The target is an MmcQ-like protein from Bacteroidota.

Target sequence: MDIGFFREYCLSKAGTSEETPFDANTLCFKVGGKIFAIIDIELFESVNLKCEPEYAVELREQYSAIVPGFHMNKKHWNTVTFNKGLSDRFVLELVDHSYNLVFQSLPKKVKGTISLS

Starting minibinder sequence: QLFEFFREKFPSEKPKSIFMQLYFYLFQANGDEFDPEEVKEILEEGKKYFPKEDLREILNYFIEELKKSEDQPNKDEAIKILEEFLKEI

Structure prediction before any mutation:
Amino acid sequence: MDIGFFREYCLSKAGTSEETPFDANTLCFKVGGKIFAIIDIELFESVNLKCEPEYAVELREQYSAIVPGFHMNKKHWNTVTFNKGLSDRFVLELVDHSYNLVFQSLPKKVKGTISLS
Amino acid sequence: QLFEFFREKFPSEKPKSIFMQLYFYLFQANGDEFDPEEVKEILEEGKKYFPKEDLREILNYFIEELKKSEDQPNKDEAIKILEEFLKEI
């Protein structure tokens, strides 16, 4: 996985922004003011993604590259390690899953504004 | 402002992890994602990595931000947990 490609993939999604709120090395991608993906810029070894809880358990059982999310709610967030048996395509599908979960959780007015842009 | 204060004072990984965990439960979690027992555990862990006065300052800031928010469904319970913890430290 290339960091430049990953960043552009996240930012291509509607209503997405990026910021480094915790330190200069922790890049957060947001939709409607809520985080859906987190990376370490220097290491770029993994991404933290939101996941439906039952699916998250299934993924963790199937893939050693997928573990309970570091630094966050372990029921709803995974840490997904790049280059550890997952295809780049599958990792991007997990990014889409996270984006959609966070988008659906937004207030109706906020979702409407993003959809119209 | 809170993030700038935190970044300058606590550049190490352990205080960062505690701060992030609190942020996610207090401001990112929606509905059933909020876990008050996990928040209490994270706060107790915070005592190990923050001077007491710095922890008070961080938690007071979190309480102020929660009070300003209109879109945080668990804010009343979250504020209560933080205020009760502040009484004990």
């Amino acid at each position: 996985m290339d960091i430049g490609f990953f960043r552009e993939y996240c930012l291509s999604k509607a209503g997405t922004s990026e910021e480094t709120p915790f330190d200069a090395n922790t890049l957060c991608f947001k939709v409607g003011g809520k985080i859906f993906a987190i990376i370490d810029i220097e290491l770029f070894e993994s991404v933290n993604l939101k996941c439906e809880p039952e699916y998250a358990v299934e993924l963790r059982e199937q893939y050693s590259a997928i573990v309970p999310g570091f630094h966050m709610n372990k029921k709803h967030w995974n840490t997904v390690t790049f280059n550890k048996g997952l295809s780049d395509r599958f990792v991007l599908e997990l990014v889409d899953h996270s984006y959609n979960l966070v988008f659906q959780s937004l207030p109706k007015k906020v979702k409407g504004t993003i959809s119209l842009s | 402002q809170l993030f700038e204060f935190f970044r300058e004072k606590f550049p190490s990984e352990k205080p960062k992890s505690i701060f992030m965990q609190l942020y996610f439960y207090l401001f990112q979690a929606n509905g059933d994602e909020f876990d008050p027992e996990e928040v209490k555990e994270i706060l107790e862990e915070g005592k190990k990595y923050f001077p007491k006065e710095d922890l008070r300052e961080i938690l007071n800031y979190f309480i102020e931000e929660l009070k300003k928010s209109e879109d945080q469904p668990n804010k009343d319970e979250a504020i209560k947990i933080l205020e009760e913890f502040l009484k004990e430290i």

All structures and binding outcomes here are computed predictions, with no affinity measurements behind them.

Is there any binding penalty from changing the binder's phenylalanine 27 to leucine? Its backbone hydrogen-bonds to target Lys34.

Prediction: None; binding is expected to improve, and this candidate becomes the incumbent, the design that further edits build on. Leu27 keeps the bond, which runs through the backbone, and binder Tyr23 gains contact with target Ile35. The contacts do not clearly explain the gain.

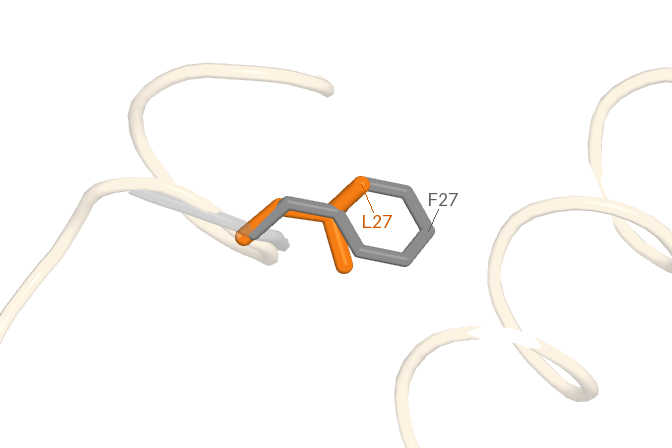
Phenylalanine 27 to leucine, with the old side chain gray and the new one orange; target residues, otherwise blue, are too distant to be drawn. Only one of the repeated predictions is pictured each time, with dashes for its possible hydrogen bonds; a bond that most other predictions lack is treated as absent in the text.

Does binding improve on the incumbent with glutamine 21 to lysine, tyrosine 25 to tryptophan and glutamate 33 to aspartate? The first two touch target His71 and Asn73, respectively; the glutamate forms a salt bridge with target Lys50 and contacts Asn73 and His76.

Prediction: No, computed binding declines, and the incumbent stays. Binder Lys21 and Trp25 keep their neighbours, though a backbone bond to target His71 disappears. Asp33 holds only target His76, perhaps being too short to reach Lys50.

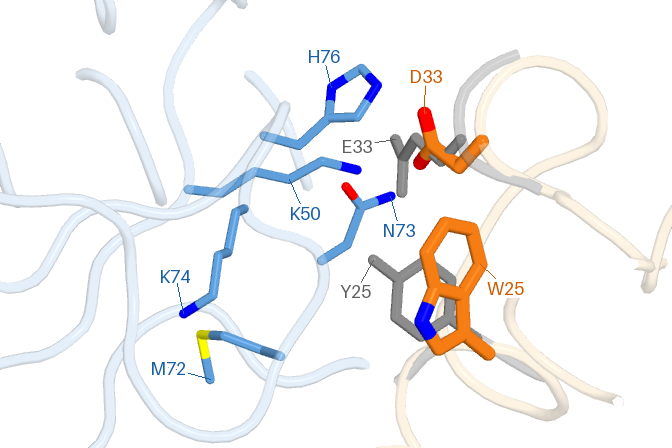
Glutamate 33 to aspartate and tyrosine 25 to tryptophan, beside target Lys50, Asn73 and His76.

Would phenylalanine 10 to tyrosine, phenylalanine 19 to leucine and glutamate 33 to glutamine give the target a stronger partner? Binder Phe10 has no steady target contact, Phe19 rests on target Phe22, and Glu33 pairs with target Lys50.

Prediction: No, a weaker one is expected, so the edits are dropped. Tyr10 stays off the target, Leu19 only grazes target Phe22, and Gln33 touches target Lys50 without a salt bridge. Lost aromatic packing or lost charge pairing could be responsible.

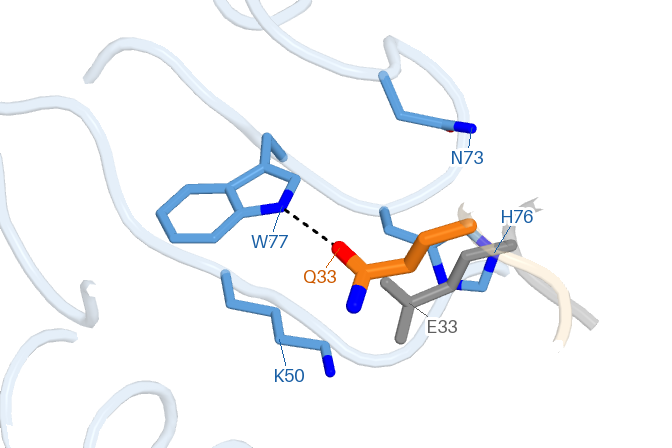
Glutamate 33 to glutamine, with target Lys50, Asn73, His76 and Trp77.

Arginine 7 to threonine, glutamine 28 to glutamate and aspartate 71 to phenylalanine: good idea or bad for binding? On the target, the arginine contacts Thr20 and Asp23, the glutamine Lys34, Ile35 and Trp77, and the aspartate Pro107.

Prediction: Bad idea; modelled binding drops, and the incumbent stands. Thr7 merely brushes target Phe22, Glu28 loses target Trp77, and Phe71 lies against target Lys34 and Pro107. A charge at the closely packed position 28 may be costly, but that edit is not isolated.

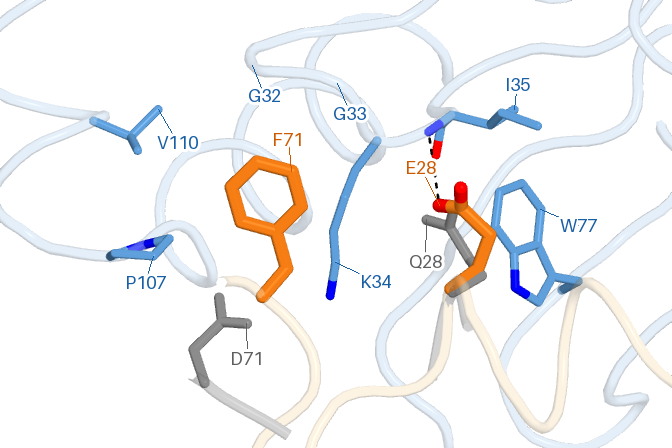
Glutamine 28 to glutamate and aspartate 71 to phenylalanine, near target Lys34, Ile35, Trp77 and Pro107.

Any binding penalty from methionine 20 to glutamine? This residue of the binder's second helix sits against target Phe22 and His71.

Prediction: Yes, a large predicted penalty, and methionine stays. Gln20 touches the same pair, but binder Gln21 loses its backbone bond to target His71, and binder Tyr23 and Gln28 lose target Ile35 and Trp77, respectively. In this incumbent, a polar amide between rings may unsettle the helix's fit.

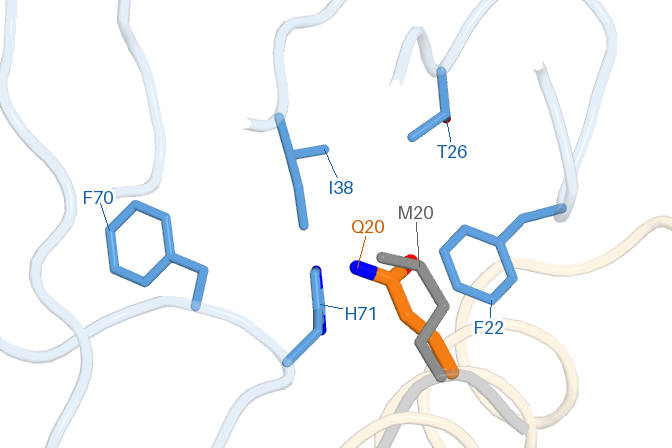
Methionine 20 to glutamine, with target Phe22, Ile38 and His71.

Compared with the incumbent, does phenylalanine 10 to leucine improve binding? This loop residue makes no lasting contact with the target.

Prediction: No, computed binding is on a par, and the edit is not kept. Leu10 also stays clear of the target. Elsewhere, binder Gln1 gains contact with target Asp23 and Ala24 while binder Lys16 loses its salt bridge to that aspartate, shifts that may offset each other.

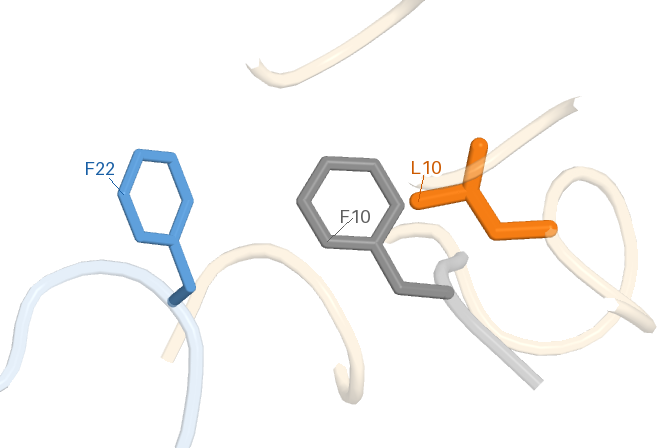
Phenylalanine 10 to leucine, with target Phe22.

Do serine 17 to valine, glutamine 21 to tyrosine and phenylalanine 24 to tyrosine make a stronger partner? The first two hydrogen-bond to target His71; the phenylalanine nestles among target Phe22, Ile35, Ile38, Met72 and Trp77.

Prediction: No, a far weaker one is expected, and the incumbent remains. Both bonds to target His71 vanish, and Tyr24 loses target Phe22, Ile35 and Ile38 while gaining Asn73. A hydroxyl may suit this greasy pocket poorly, though the lost bonds could matter too.

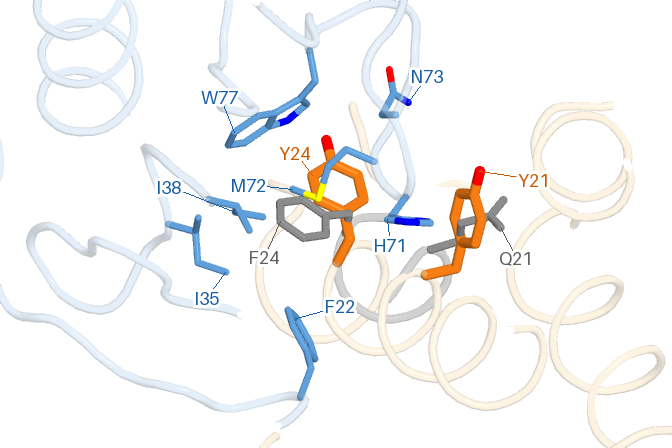
Phenylalanine 24 to tyrosine and glutamine 21 to tyrosine, among target Phe22, Ile38, His71, Met72 and Trp77.

Methionine 20 to valine, phenylalanine 24 to methionine and aspartate 71 to leucine: good or bad for binding? The original residues touch, in turn, target Phe22 and His71, the greasy pocket, and target Pro107.

Prediction: Neither, really. Modelled binding holds steady, so the incumbent stays. Val20 keeps both neighbours, Met24 contacts target Ile38, Met72 and Trp77, and Leu71 adds target Gly33 and Lys34. Staying hydrophobic at 20 and 24 seems tolerable, although gains and losses could be cancelling.

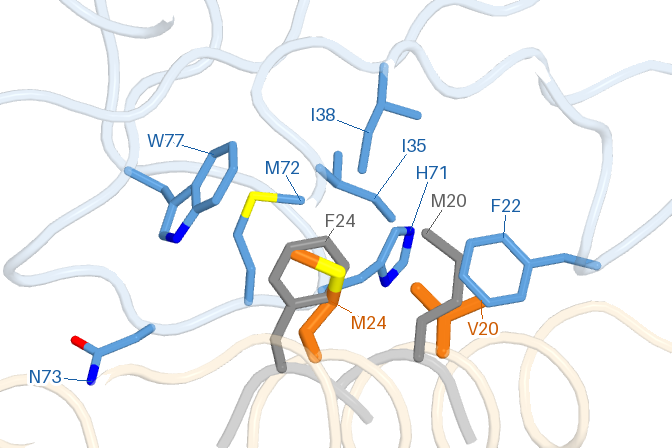
Phenylalanine 24 to methionine and methionine 20 to valine, among target Phe22, Ile38, His71, Met72 and Trp77.

Does methionine 20 to tyrosine carry a binding penalty? The methionine lies against the rings of target Phe22 and His71.

Prediction: Yes, a heavy one is computed, and the edit is discarded. Tyr20 touches both rings, but binder Lys16 loses its hydrogen bond to target Thr26, and binder Phe19 leaves target Phe22. The bulky, rigid side chain may crowd its neighbours.

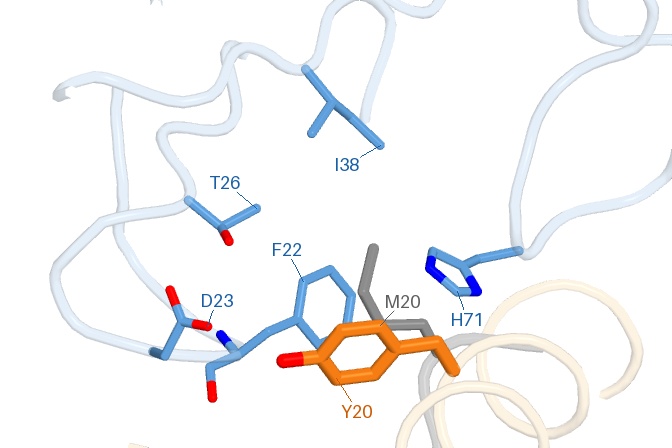
Methionine 20 to tyrosine, with target Phe22, Thr26 and His71.

Is binding better than the incumbent's with glutamine 28 to leucine? The glutamine fits against target Lys34, Ile35 and Trp77 and hydrogen-bonds to the Ile35 backbone.

Prediction: No, predicted binding declines sharply, so glutamine stays. Leu28 retains only packing with target Ile35, and binder Leu27 loses its backbone bond to target Lys34. Leucine's side chain cannot hydrogen-bond, which suggests that the amide helps anchor this end of the helix.

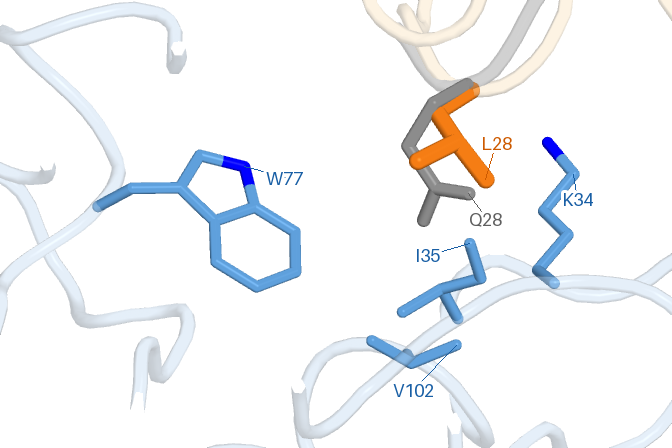
Glutamine 28 to leucine, beside target Lys34, Ile35 and Trp77.

Does the target get a stronger partner from arginine 7 to glycine, phenylalanine 24 to methionine and alanine 78 to serine? The arginine contacts target Thr20 and Asp23, the phenylalanine fills the greasy pocket, and the alanine has no steady target contact.

Prediction: Yes, a stronger partner is expected, and this candidate becomes the incumbent. Gly7 and Ser78 stay off the target, while Met24 meets target Ile38, Met72 and Trp77. Binder Leu2 gains target Pro21, and binder Tyr23 and Asp32 gain hydrogen bonds to target Lys30 and His76, respectively. Flexible methionine may let the helix settle differently, but no single edit can take the credit.

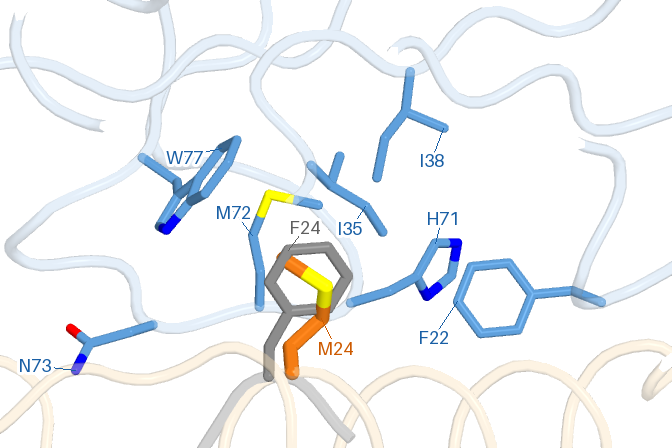
Phenylalanine 24 to methionine, among target Phe22, Ile35, Ile38, Met72 and Trp77.

Asparagine 74 to glycine: good idea or bad for binding? This binder loop residue has no steady hold on the target.

Prediction: Bad idea; computed binding drops, and asparagine stays. Gly74 makes no steady contact either, but binder Gln28, Asp71 and Gln72 lose contacts with target Trp77, Pro107 and Lys34, respectively. Glycine may loosen a loop that positions other residues.

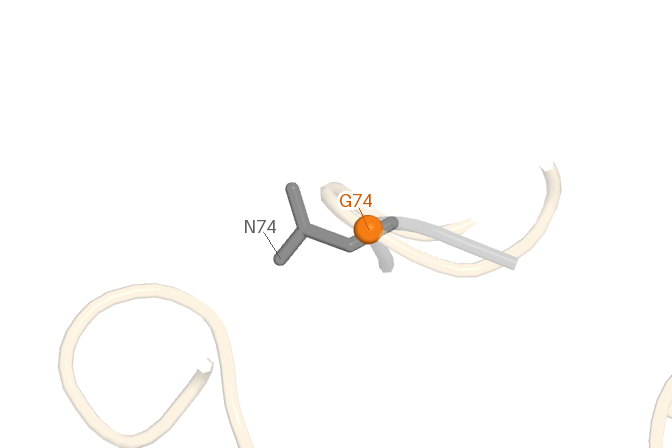
Asparagine 74 to glycine, with no target residue near enough to draw.

Any binding penalty from tyrosine 25 to leucine, leucine 27 to alanine and glutamate 33 to glutamine? On the target, the tyrosine covers Met72 and Asn73, the leucine's backbone bonds to Lys34, and the glutamate engages Lys50, Asn73, His76 and Trp77.

Prediction: Yes, a large modelled penalty, and none is kept. Leu25 and Ala27 hardly reach the target, and Gln33 holds only target His76 and Trp77. Binder Asp32 takes over the salt bridge to target Lys50, apparently without making up for the lost contacts.

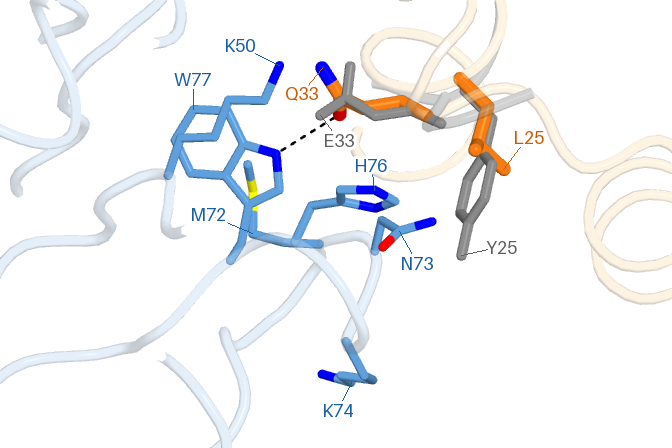
Glutamate 33 to glutamine and tyrosine 25 to leucine, near target Lys50, Met72, Asn73, His76 and Trp77.

On the present incumbent, does methionine 20 to glutamine improve binding? The methionine still touches target Phe22 and His71.

Prediction: No, expected binding is on a par, and methionine is retained. Gln20 keeps both neighbours, and this time no contacts are lost elsewhere. The edit's cost seems to depend on its surroundings; perhaps binder Met24, one helical turn away, accommodates what Phe24 could not.

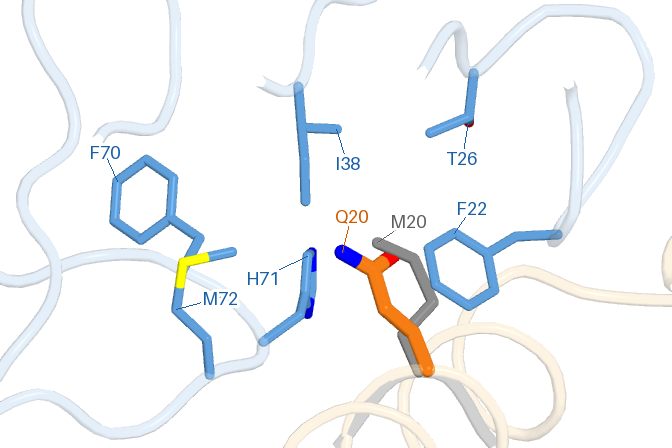
Methionine 20 to glutamine, with target Phe22, Ile38, His71 and Met72.

Would aspartate 71 to glycine make a stronger partner? The aspartate leans on target Pro107 from a binder loop.

Prediction: No, an equivalent one is computed, and the incumbent stands. Gly71 has no steady target contact, suggesting that this touch on the proline contributes little.

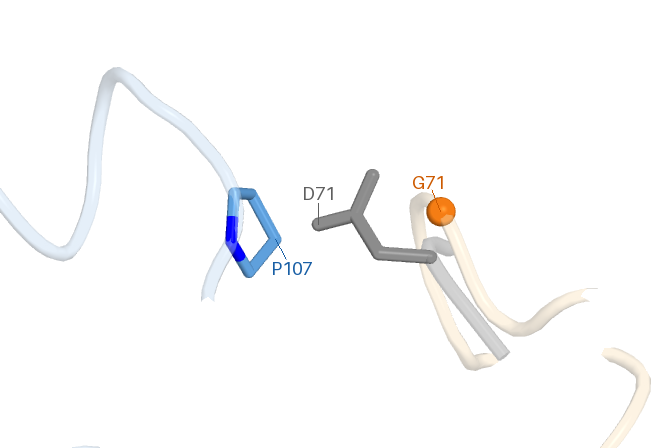
Aspartate 71 to glycine, beside target Pro107.

Lysine 16 to asparagine, glutamine 21 to asparagine and glutamine 28 to aspartate: good or bad for binding? Binder Lys16 pairs with target Asp23 and bonds to Thr26, binder Gln21 touches target His71, and binder Gln28 meets target Lys34, Ile35 and Trp77.

Prediction: Bad; modelled binding drops steeply, and the edits are set aside. Asn16 keeps only a hydrogen bond to target Asp23, Asn21 adds one to the target's Met72 backbone, and Asp28 loses target Trp77. The missing salt bridge and a shorter, charged residue at 28 are both plausible causes.

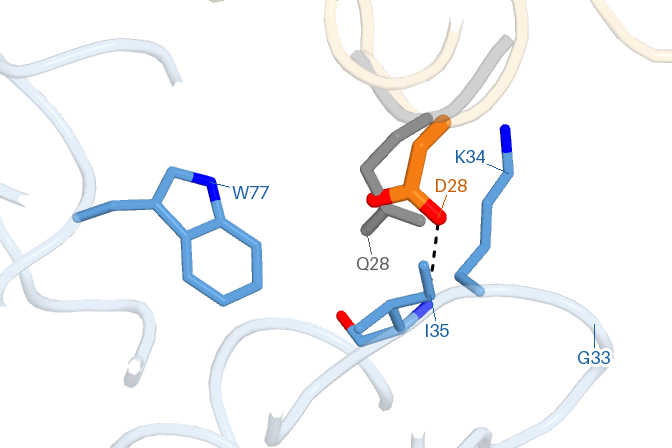
Glutamine 28 to aspartate, with target Gly33, Lys34, Ile35 and Trp77.

Is there a binding penalty from aspartate 32 to serine? This binder loop residue rests against target His76 and hydrogen-bonds to it through its own backbone.

Prediction: None is predicted, and no bonus either, so aspartate stays. Ser32 only skims target His76, and binder Glu33 loses its hydrogen bonds to target Asn73 and Trp77. Those contacts may be dispensable while the salt bridge to target Lys50 survives.

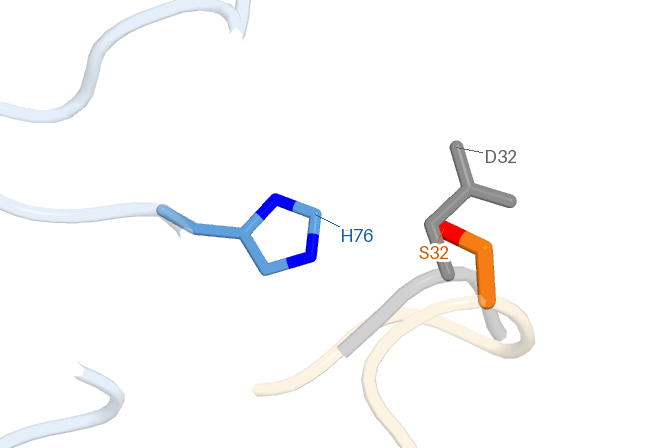
Aspartate 32 to serine, beside target His76.

Does binding improve on the incumbent with glutamine 1 to tyrosine, phenylalanine 19 to isoleucine and leucine 27 to tyrosine? The original residues contact target Thr20, Phe22 and Lys34, respectively.

Prediction: No, binding is expected to decline, and the incumbent stays. Tyr1 trades its hydrogen bond for packing against target Asp23 and Ala24, Ile19 loses steady contact, and Tyr27 keeps the backbone bond. Losing the ring at 19 may matter, as with leucine earlier, though neither candidate isolates it.

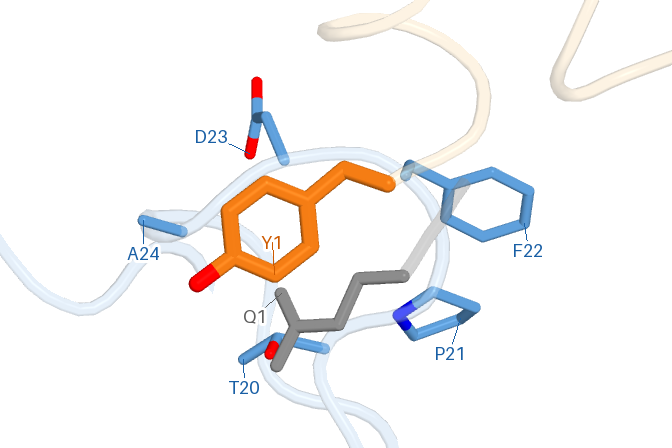
Glutamine 1 to tyrosine, with the old binder laid onto the new pose, near target Thr20, Asp23 and Ala24.

The best design overall carries phenylalanine 27 to leucine, arginine 7 to glycine, phenylalanine 24 to methionine and alanine 78 to serine. It is predicted to bind far better than the starting design, and its interface is modelled with confidence.

Final minibinder sequence: QLFEFFGEKFPSEKPKSIFMQLYMYLLQANGDEFDPEEVKEILEEGKKYFPKEDLREILNYFIEELKKSEDQPNKDESIKILEEFLKEI

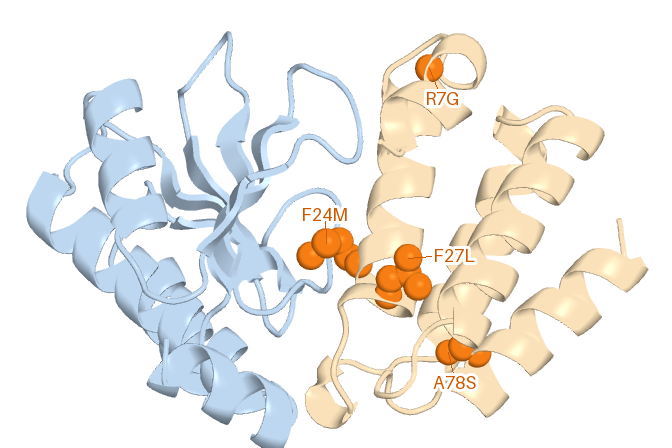
The whole final complex, with the target pale blue, the binder pale orange and the side chains that differ from the start as orange spheres.

Against this target, the predictions favor a binder whose second helix and following loop carry most of the interface. They favor methionine at 20, against target Phe22 and His71, and a hydrophobic side chain such as methionine at 24, among target Ile38, Met72 and Trp77. Leucine is preferred to phenylalanine at 27, and glutamine suits 28, where it both bonds to the target's Ile35 backbone and reaches Trp77. With less certainty, because these positions change only in groups, they favor lysine at 16 and glutamate at 33, paired with target Asp23 and Lys50, along with phenylalanine at 19 and tyrosine at 25. Binder positions 10, 32 and 71 appear more forgiving.

The predictions most clearly discourage tyrosine at 20, leucine at 28 and glycine at 74, while glutamine at 20 is costly in one setting and neutral in another. Grouped edits also cast doubt on tyrosine at 24, an acidic residue at 28, and a shorter or uncharged side chain at 33.